Reshaping a minibinder for a streptococcal IPExxxVDY family protein

The surface this binder covers is made mostly of beta strands, with a few adjoining loops, and it mixes charged, polar and hydrophobic side chains. It belongs to an IPExxxVDY family protein from Streptococcus. The binder is a helical miniprotein of 89 residues.

Target sequence: MLGIELRIAINELVVIDRLLKLLDTSHQIDHSHFFYRNVDMDYSETINWKEYFSTPATGYLHLKRIFLGEYIEDAIIIISGNEDKVDFIIEFQAESLTNKEIKNIKNFILESDMSISDKDIEVFYEEY

Starting binder sequence: SKEARRIKRAFEREVGESYDDPDIREYMKQLHESKNAEELKETLEKIIPILEKDPKFLKLAKVLELMVEYVDKEDGYEEVMEIIAAVVQ

Predicted complex (target, then binder):
Amino acid sequence: MLGIELRIAINELVVIDRLLKLLDTSHQIDHSHFFYRNVDMDYSETINWKEYFSTPATGYLHLKRIFLGEYIEDAIIIISGNEDKVDFIIEFQAESLTNKEIKNIKNFILESDMSISDKDIEVFYEEY
Amino acid sequence: SKEARRIKRAFEREVGESYDDPDIREYMKQLHESKNAEELKETLEKIIPILEKDPKFLKLAKVLELMVEYVDKEDGYEEVMEIIAAVVQ
């Protein structure tokens, strides 16, 4: 499992919607769980992220494919946080990437004209 | 801490993948209702072997085992409850 964690500034939560658009997620959602105040709801483009993260909250998306410089099938997006911090996390099955491949992924995000800097991006590998 | 972040990411993923199951929803609610570290560990230790019987929940069961181990660390109970609350509430 390869993952990319982006820290989103709490005063710039519109970046969440811009990231979902950048990754070409429209019509690709297989299923979703957006947990909010004891309610499990589906993803909606009308979510008010400031209200959503006014208390600790987690959103989960399973996508048939995403675009990350190339198309990647069967990806997971997690959007979790609270009033102080929000993380946008992309996870998919991949082997270890070279430093060049990691740089290409970061550049795809950085060149997208968002308020995201290199220090806000972490690439990681996880297994249990 | 790095370990807390690792547990948090794994929990969010495995619960998200499993939450359509009504038994999983009930188990997450029971974890959230824990009042202290002892009660949380008792609830986790009850749920883990049930999940281990079903191959589709083995990964979630492993994450809960990491939580049992982490609860005893400095601020571990509070960090685990924060992770659970973000998913259940």

Every structure and binding effect described here is computed, and none has been measured in a laboratory. Each variant makes one or more swaps in the current lead, the best binder up to that point.

Problem: Binder Glu12, in helix 1, lies against target Thr58 and Ile78 and hydrogen bonds to Ser80. In binder helix 5, Ala85 has no steady contact, while the Ala86 backbone bonds to target Thr58. What does E12L+A85E+A86G do?

Solution: The variant is predicted to bind better and becomes the current lead. Leu12 keeps the contacts with target Thr58 and Ile78, Glu85 reaches target Pro56, and Gly86 retains the backbone bonds. Leucine may suit its partly hydrophobic surroundings, but no single swap can take the credit.

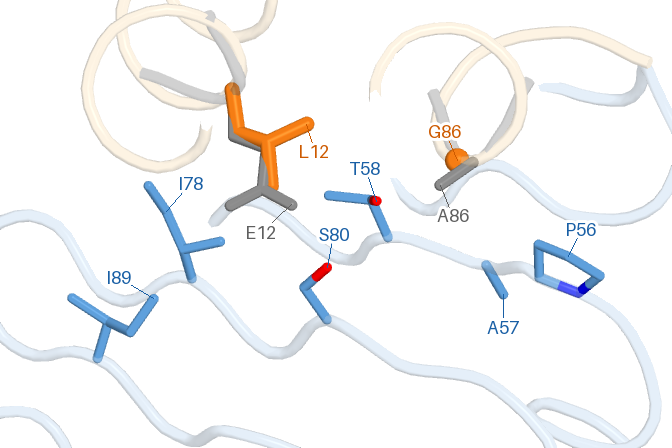
E12L and A86G near target Pro56, Thr58, Ile78 and Ser80, with old side chains gray, new ones orange and target residues blue. In every panel, a dashed line is a polar contact in that particular model; the text counts only contacts that most of the models share.

Problem: Binder Arg9, in helix 1, forms salt bridges with target Glu5 and Glu126 and rests on Ile89 and Phe124. How does R9H fare?

Solution: It is predicted to bind worse. Histidine keeps the hydrophobic contacts and hydrogen bonds to target Glu5, but the salt bridges disappear. This acidic patch probably prefers a long, positively charged side chain.

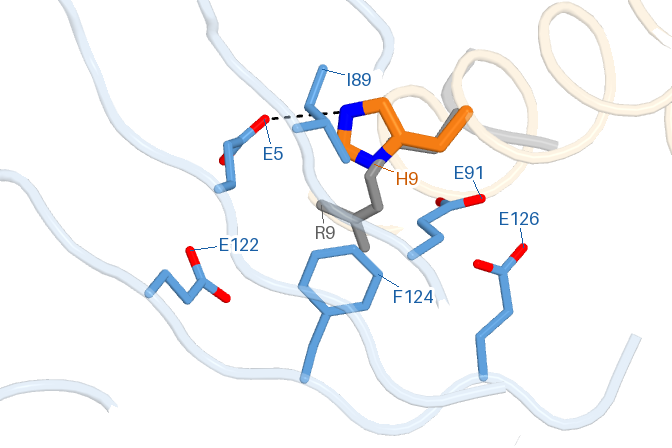
R9H among target Glu5, Ile89, Phe124 and Glu126.

Problem: Binder Gly16, in helix 1, only grazes target His33 and Tyr60. What happens with G16V?

Solution: Predicted binding is worse. Valine meets target His33, Phe35 and Tyr60, but binder Tyr19 loses contact with target His33 and Asp40, and binder Arg13 leaves target Ile76. The added bulk may displace its neighbors.

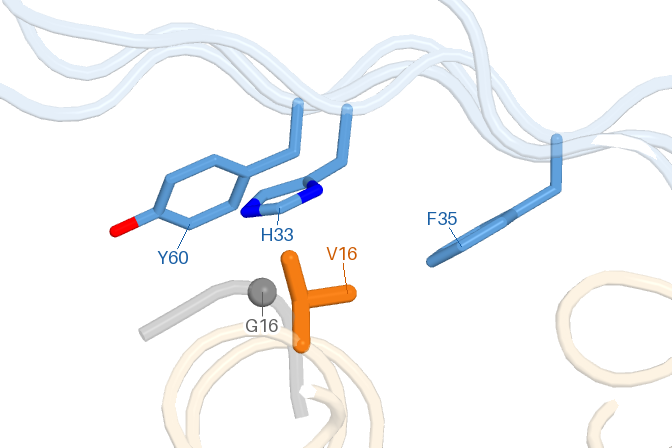
G16V beside target His33, Phe35 and Tyr60.

Problem: Binder Arg9 pairs with the target's glutamates, and binder Leu12 touches target Thr58 and Ile78. The binder's last residue, Gln89, hydrogen bonds to target Asn38 and Pro56. What follows from R9A+L12V+Q89S?

Solution: This combination is predicted to bind worse. Val12 keeps leucine's partners and adds target Tyr60, while Ala9 and Ser89 hardly reach the surface. Losing the Arg9 salt bridges is a plausible cause, though it is not isolated here.

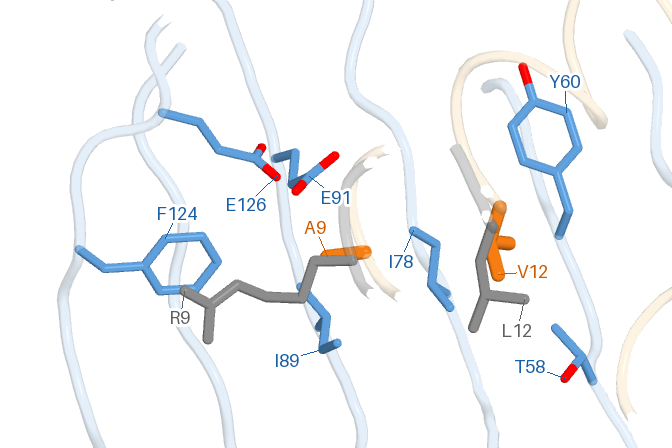
R9A and L12V with target Thr58, Tyr60, Ile78, Ile89 and Glu126.

Problem: Binder Glu85 leans on target Pro56, and binder Gln89 bonds to target Asn38 and the Pro56 backbone. How does E85S+Q89T compare?

Solution: The pair is predicted to bind better, and both swaps carry forward. Ser85 merely brushes the proline, while Thr89 settles against target Phe35, Asn38, Val39 and Asp40. Binder Lys8 also gains a salt bridge with target Asp87. A better seated tail may explain the gain, although either swap could contribute.

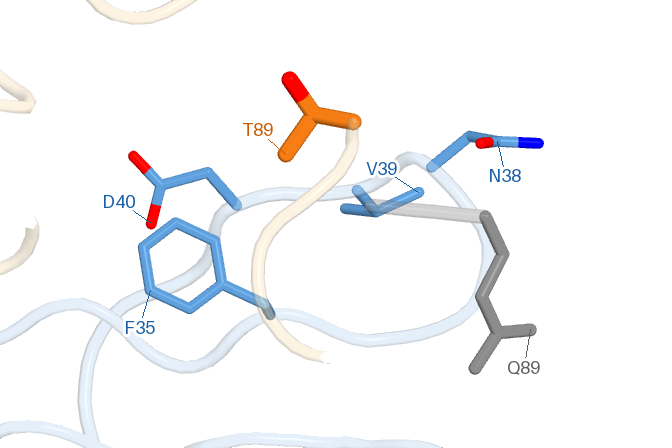
Q89T near target Phe35, Asn38, Val39 and Asp40, with the old binder laid onto the new pose.

Problem: Binder Lys8, in helix 1, now pairs with target Asp87. What is the effect of K8H?

Solution: The variant is predicted to bind worse. Histidine only skims target Ser80, and binder Gly86 loses its backbone bonds to target Thr58. A shorter, mostly neutral side chain probably cannot replace lysine's attraction to the aspartate.

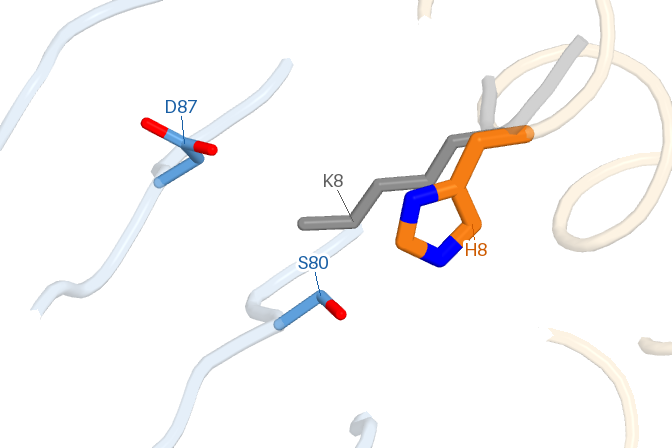
K8H near target Ser80 and Asp87.

Problem: Binder Tyr19, at the end of helix 1, lies against target His33, Phe35 and Asp40. What comes of Y19W?

Solution: Predicted binding is about the same, so the current lead stays. Tryptophan touches the same residues, suggesting that a larger ring has little more to offer here.

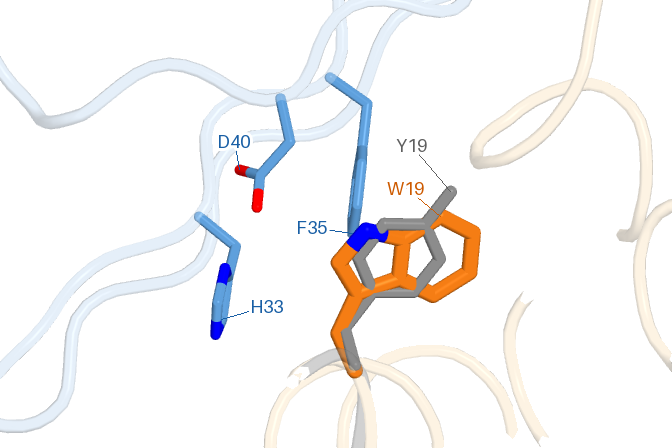
Y19W against target His33, Phe35 and Asp40.

Problem: Binder Leu12 sits over target Thr58 and Ile78. How does the design respond to L12F?

Solution: It is predicted to bind worse. Phenylalanine keeps those contacts and adds target Ser80, but binder Gly86 loses its bond to the backbone of target Thr58. The ring may crowd the spot where helices 1 and 5 both meet the target.

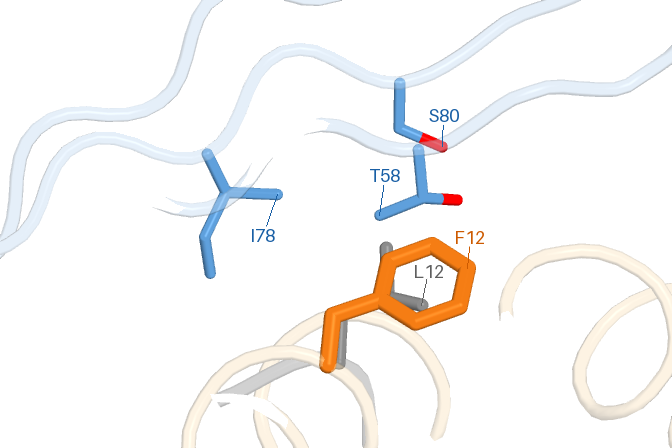
L12F over target Thr58, Ile78 and Ser80.

Problem: In helix 5, binder Glu82 hydrogen bonds to target Asn82 and forms a salt bridge with target Lys85. Binder Gly86 bonds through its backbone to target Thr58. What does E82Q+G86H bring?

Solution: Modelled binding is worse. His86 makes new contacts with target Pro56, Ala57, Ser80 and Gly81, but Gln82 has no steady partner, and binder Lys8 parts from target Asp87. The lost charge pairs may outweigh whatever histidine adds.

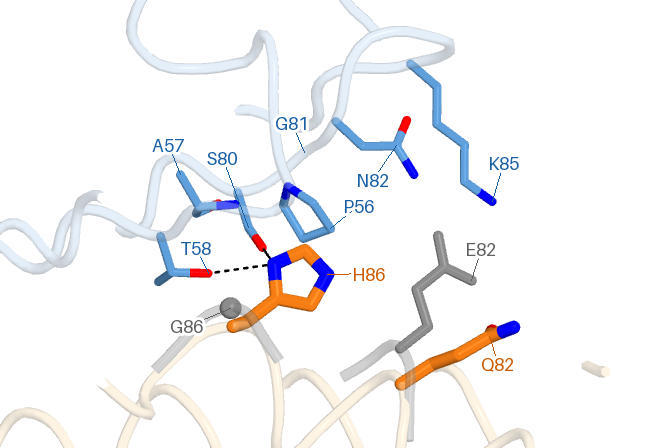
G86H and E82Q with target Pro56, Thr58, Ser80, Asn82 and Lys85.

Problem: In helix 1, binder Arg5 bridges to target Glu5 and Glu122, close to the like charge of target Arg7. Binder Arg9 shares that acidic patch, and binder Leu12 covers target Thr58 and Ile78. What about R5I+R9M+L12Q?

Solution: This variant is predicted to bind far worse. Ile5 has no lasting contact, Met9 keeps only target Ile89 and Phe124, and Gln12 adds a hydrogen bond to target Ser80. Removing both positive charges from the acidic patch is the likeliest cause.

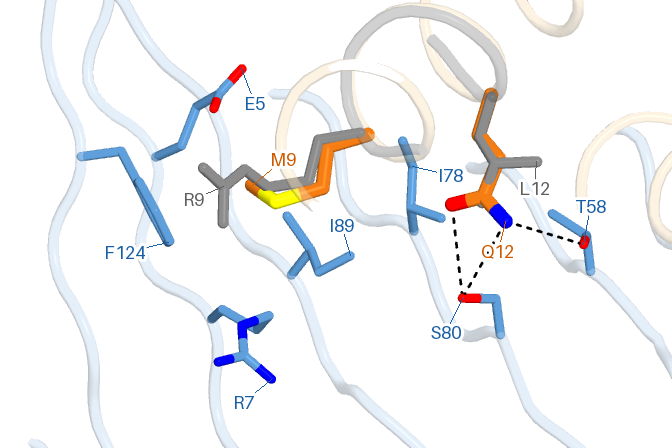
R9M and L12Q near target Glu5, Thr58, Ile78, Ser80, Ile89 and Phe124.

Problem: Binder Arg5 pairs with target Glu5 and Glu122, while binder Glu82 engages target Asn82 and Lys85. Where does R5Y+E82R leave the design?

Solution: It is predicted to bind worse. Tyr5 hydrogen bonds to target Glu5 and Asp87, and Arg82 finds no stable partner. Both swaps give up salt bridges, so either could be responsible.

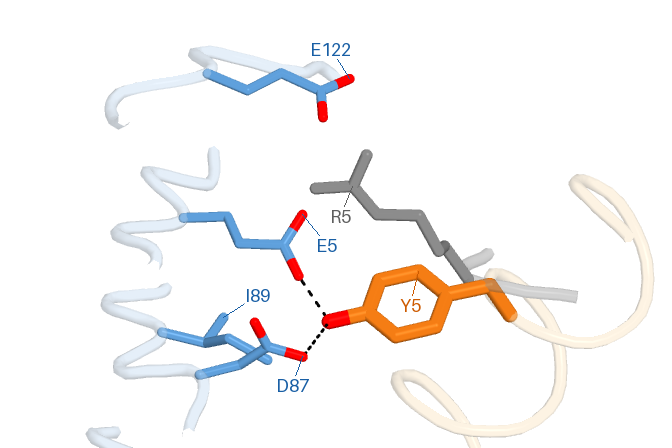
R5Y among target Glu5, Asp87, Ile89 and Glu122.

Problem: Binder Gly86 meets target Thr58 through backbone hydrogen bonds. What happens with G86P?

Solution: Predicted binding is essentially unchanged, and glycine stays. Proline gives up those bonds and rests against target Pro56 and Ala57. The new packing may offset the loss.

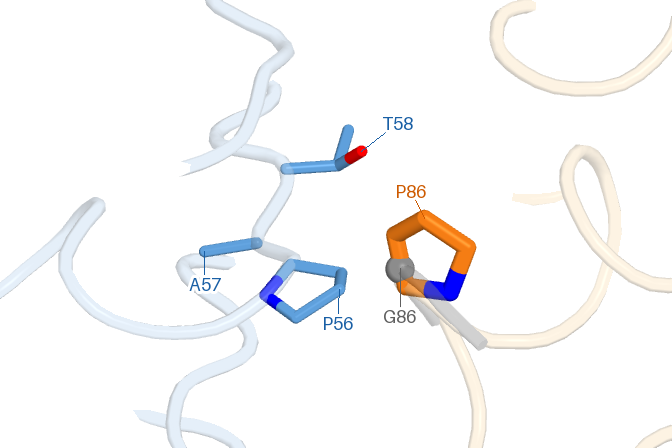
G86P beside target Pro56, Ala57 and Thr58.

Problem: Binder Arg13, in helix 1, touches target Ile76 and forms a salt bridge with Glu91, while binder Gly86 bonds to target Thr58. How does R13Y+G86P fare?

Solution: The variant is predicted to bind about as well, and is not kept. Tyr13 lies against target Met1, Ile76 and Tyr128, and this time Pro86 retains the backbone bonds. Aromatic packing may compensate for the missing salt bridge.

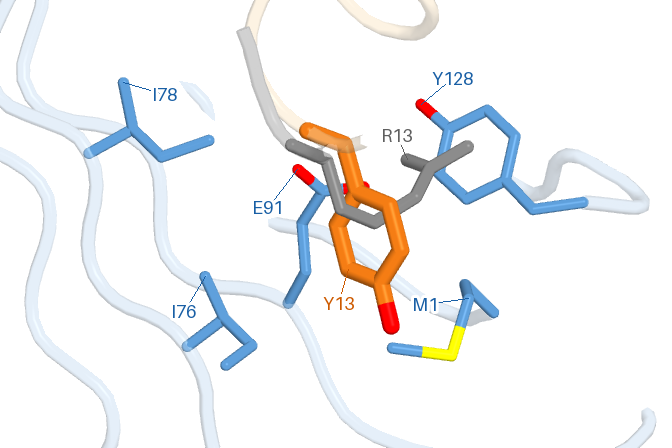
R13Y with target Met1, Ile76, Glu91 and Tyr128.

Problem: Binder Ala4, in helix 1, has no steady contact. Binder Glu82 engages target Asn82 and Lys85, and binder Thr89 sits by target Phe35 and Asn38 through Asp40. What does A4L+E82Y+T89Q do?

Solution: Together the swaps make predicted binding worse. Leu4 remains off the target, Tyr82 touches target Pro56 and Asn82, and Gln89 moves to target Asn38 and Pro56. Binder Arg5 also loses its bridge to target Glu5. Lost charge pairs or the shifted tail could account for the decline.

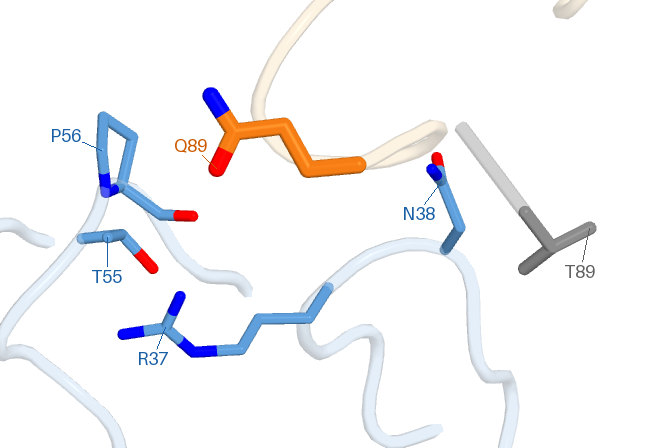
T89Q near target Arg37, Asn38, Thr55 and Pro56, with the old binder laid onto the new pose.

Problem: Binder Arg13 contacts target Ile76 and Glu91, and binder Tyr19 covers target His33, Phe35 and Asp40. What is the result of R13D+Y19F?

Solution: The variant is predicted to bind far worse, and the binder shifts on the target. Asp13 bonds to target Tyr60, while Phe19 slides toward target Asn38 and Val39. Placing a negative charge near target Glu91 and Glu126 probably causes repulsion, though the phenylalanine may share the blame.

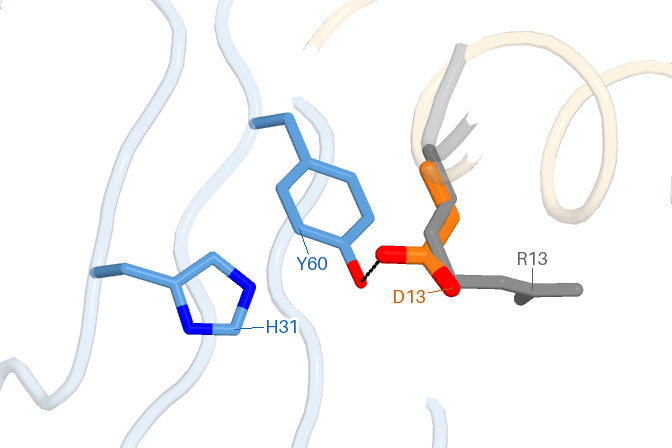
R13D near target His31 and Tyr60, with the old binder laid onto the new pose.

Problem: The ring of binder Tyr19 spans target His33, Phe35 and Asp40. How does Y19A compare?

Solution: It is predicted to bind better and becomes the current lead. Alanine still touches target His33 and Phe35 but no longer reaches Asp40. The contacts alone do not explain the gain; perhaps a small side chain lets the helix settle more easily.

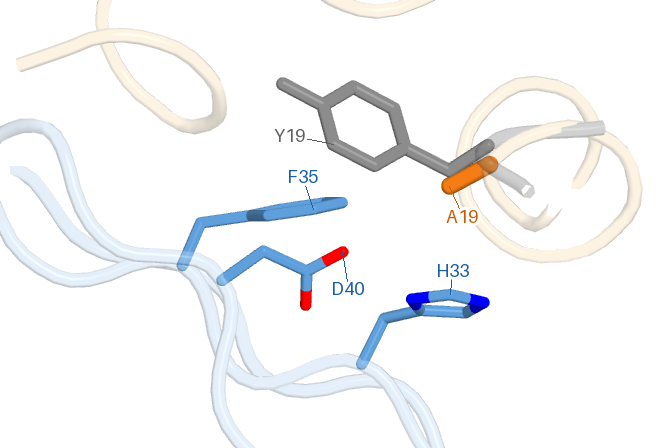
Y19A beside target His33, Phe35 and Asp40.

Problem: Binder Glu17, in helix 1, leans on target Tyr60 and hydrogen bonds to it. What follows from E17R?

Solution: Computed binding hardly changes, so glutamate stays. Arginine makes similar contacts with target Tyr128 instead, and binder Arg13 gains a bridge to target Glu126 while leaving Ile76. The exchanges appear to balance.

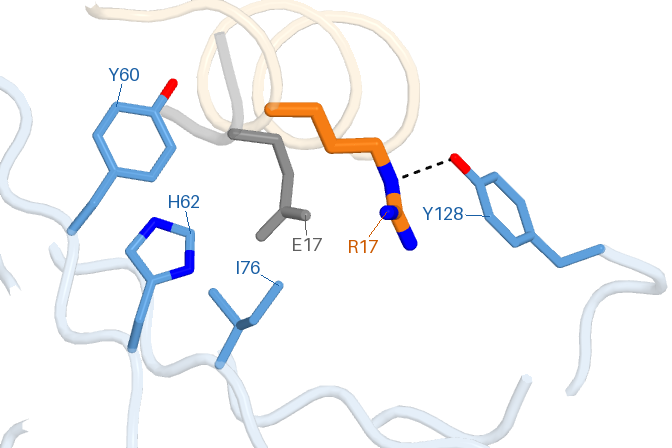
E17R with target Tyr60, His62, Ile76 and Tyr128.

Problem: In the current lead, binder Lys8 only brushes target Ser80 and Asp87, and binder Leu12 rests on target Thr58 and Ile78. Binder Lys29, in helix 2, grazes target Asn38. What does K8R+L12D+K29N do?

Solution: It is predicted to bind about equally well, and the current lead stands. Asp12 keeps leucine's partners and bonds to target Ser80, Arg8 makes only light contact, and Asn29 has no steady partner. Binder position 12 apparently need not be hydrophobic, at least alongside these swaps.

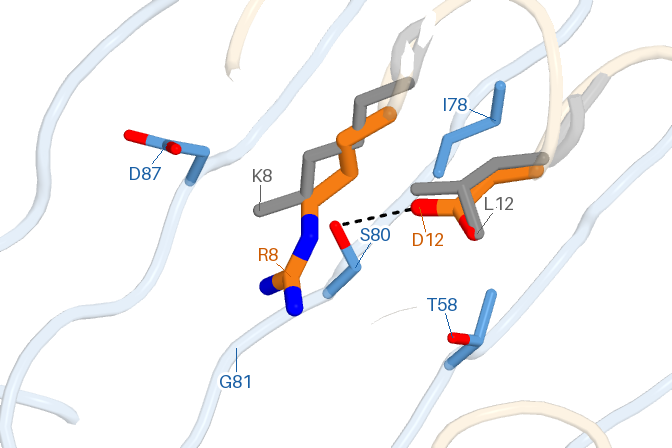
L12D and K8R near target Thr58, Ile78, Ser80 and Asp87.

The best design overall is the one completed by Y19A. It differs from the start by E12L+Y19A+A85S+A86G+Q89T and is predicted to bind far better, with a confidently modelled interface.

Final binder sequence: SKEARRIKRAFLREVGESADDPDIREYMKQLHESKNAEELKETLEKIIPILEKDPKFLKLAKVLELMVEYVDKEDGYEEVMEIISGVVT

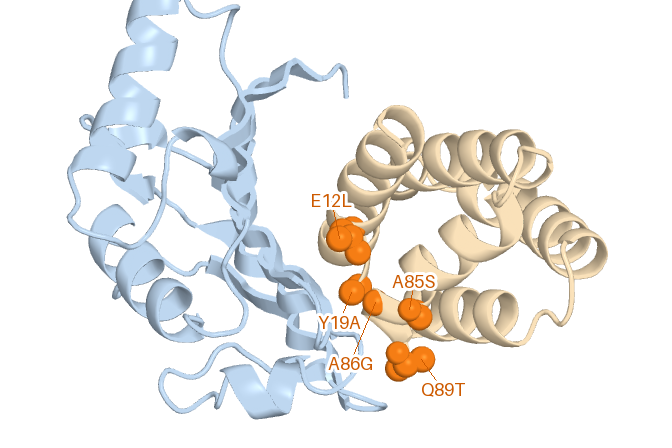
The final complex, with the target pale blue, the binder pale orange and side chains that differ from the start as orange spheres.

The predictions favor a binder whose first helix presents long, positive side chains to the target's glutamates. Binder Arg5 and Arg9 serve the patch formed by target Glu5, Glu122 and Glu126, with the clearest evidence for Arg9, which also covers target Ile89 and Phe124. Binder Arg13 pairs with target Glu91, although tyrosine is tolerated there alongside G86P. Position 8 prefers lysine to histidine, while position 17 accepts either charge.

Elsewhere, the predictions favor modest size. Leucine at binder position 12 fits over target Thr58 and Ile78, and binder Gly16 and Ala19 suit the aromatic surface around target His33 and Phe35. At the binder's far end, glycine or proline serves at 86, while the support for Glu82, Ser85 and Thr89 comes only from combined swaps. The changes to avoid are stripping positive charge from binder positions 5 and 9, adding bulk with phenylalanine at 12 or valine at 16, and probably putting an acid at 13 or removing the one at 82.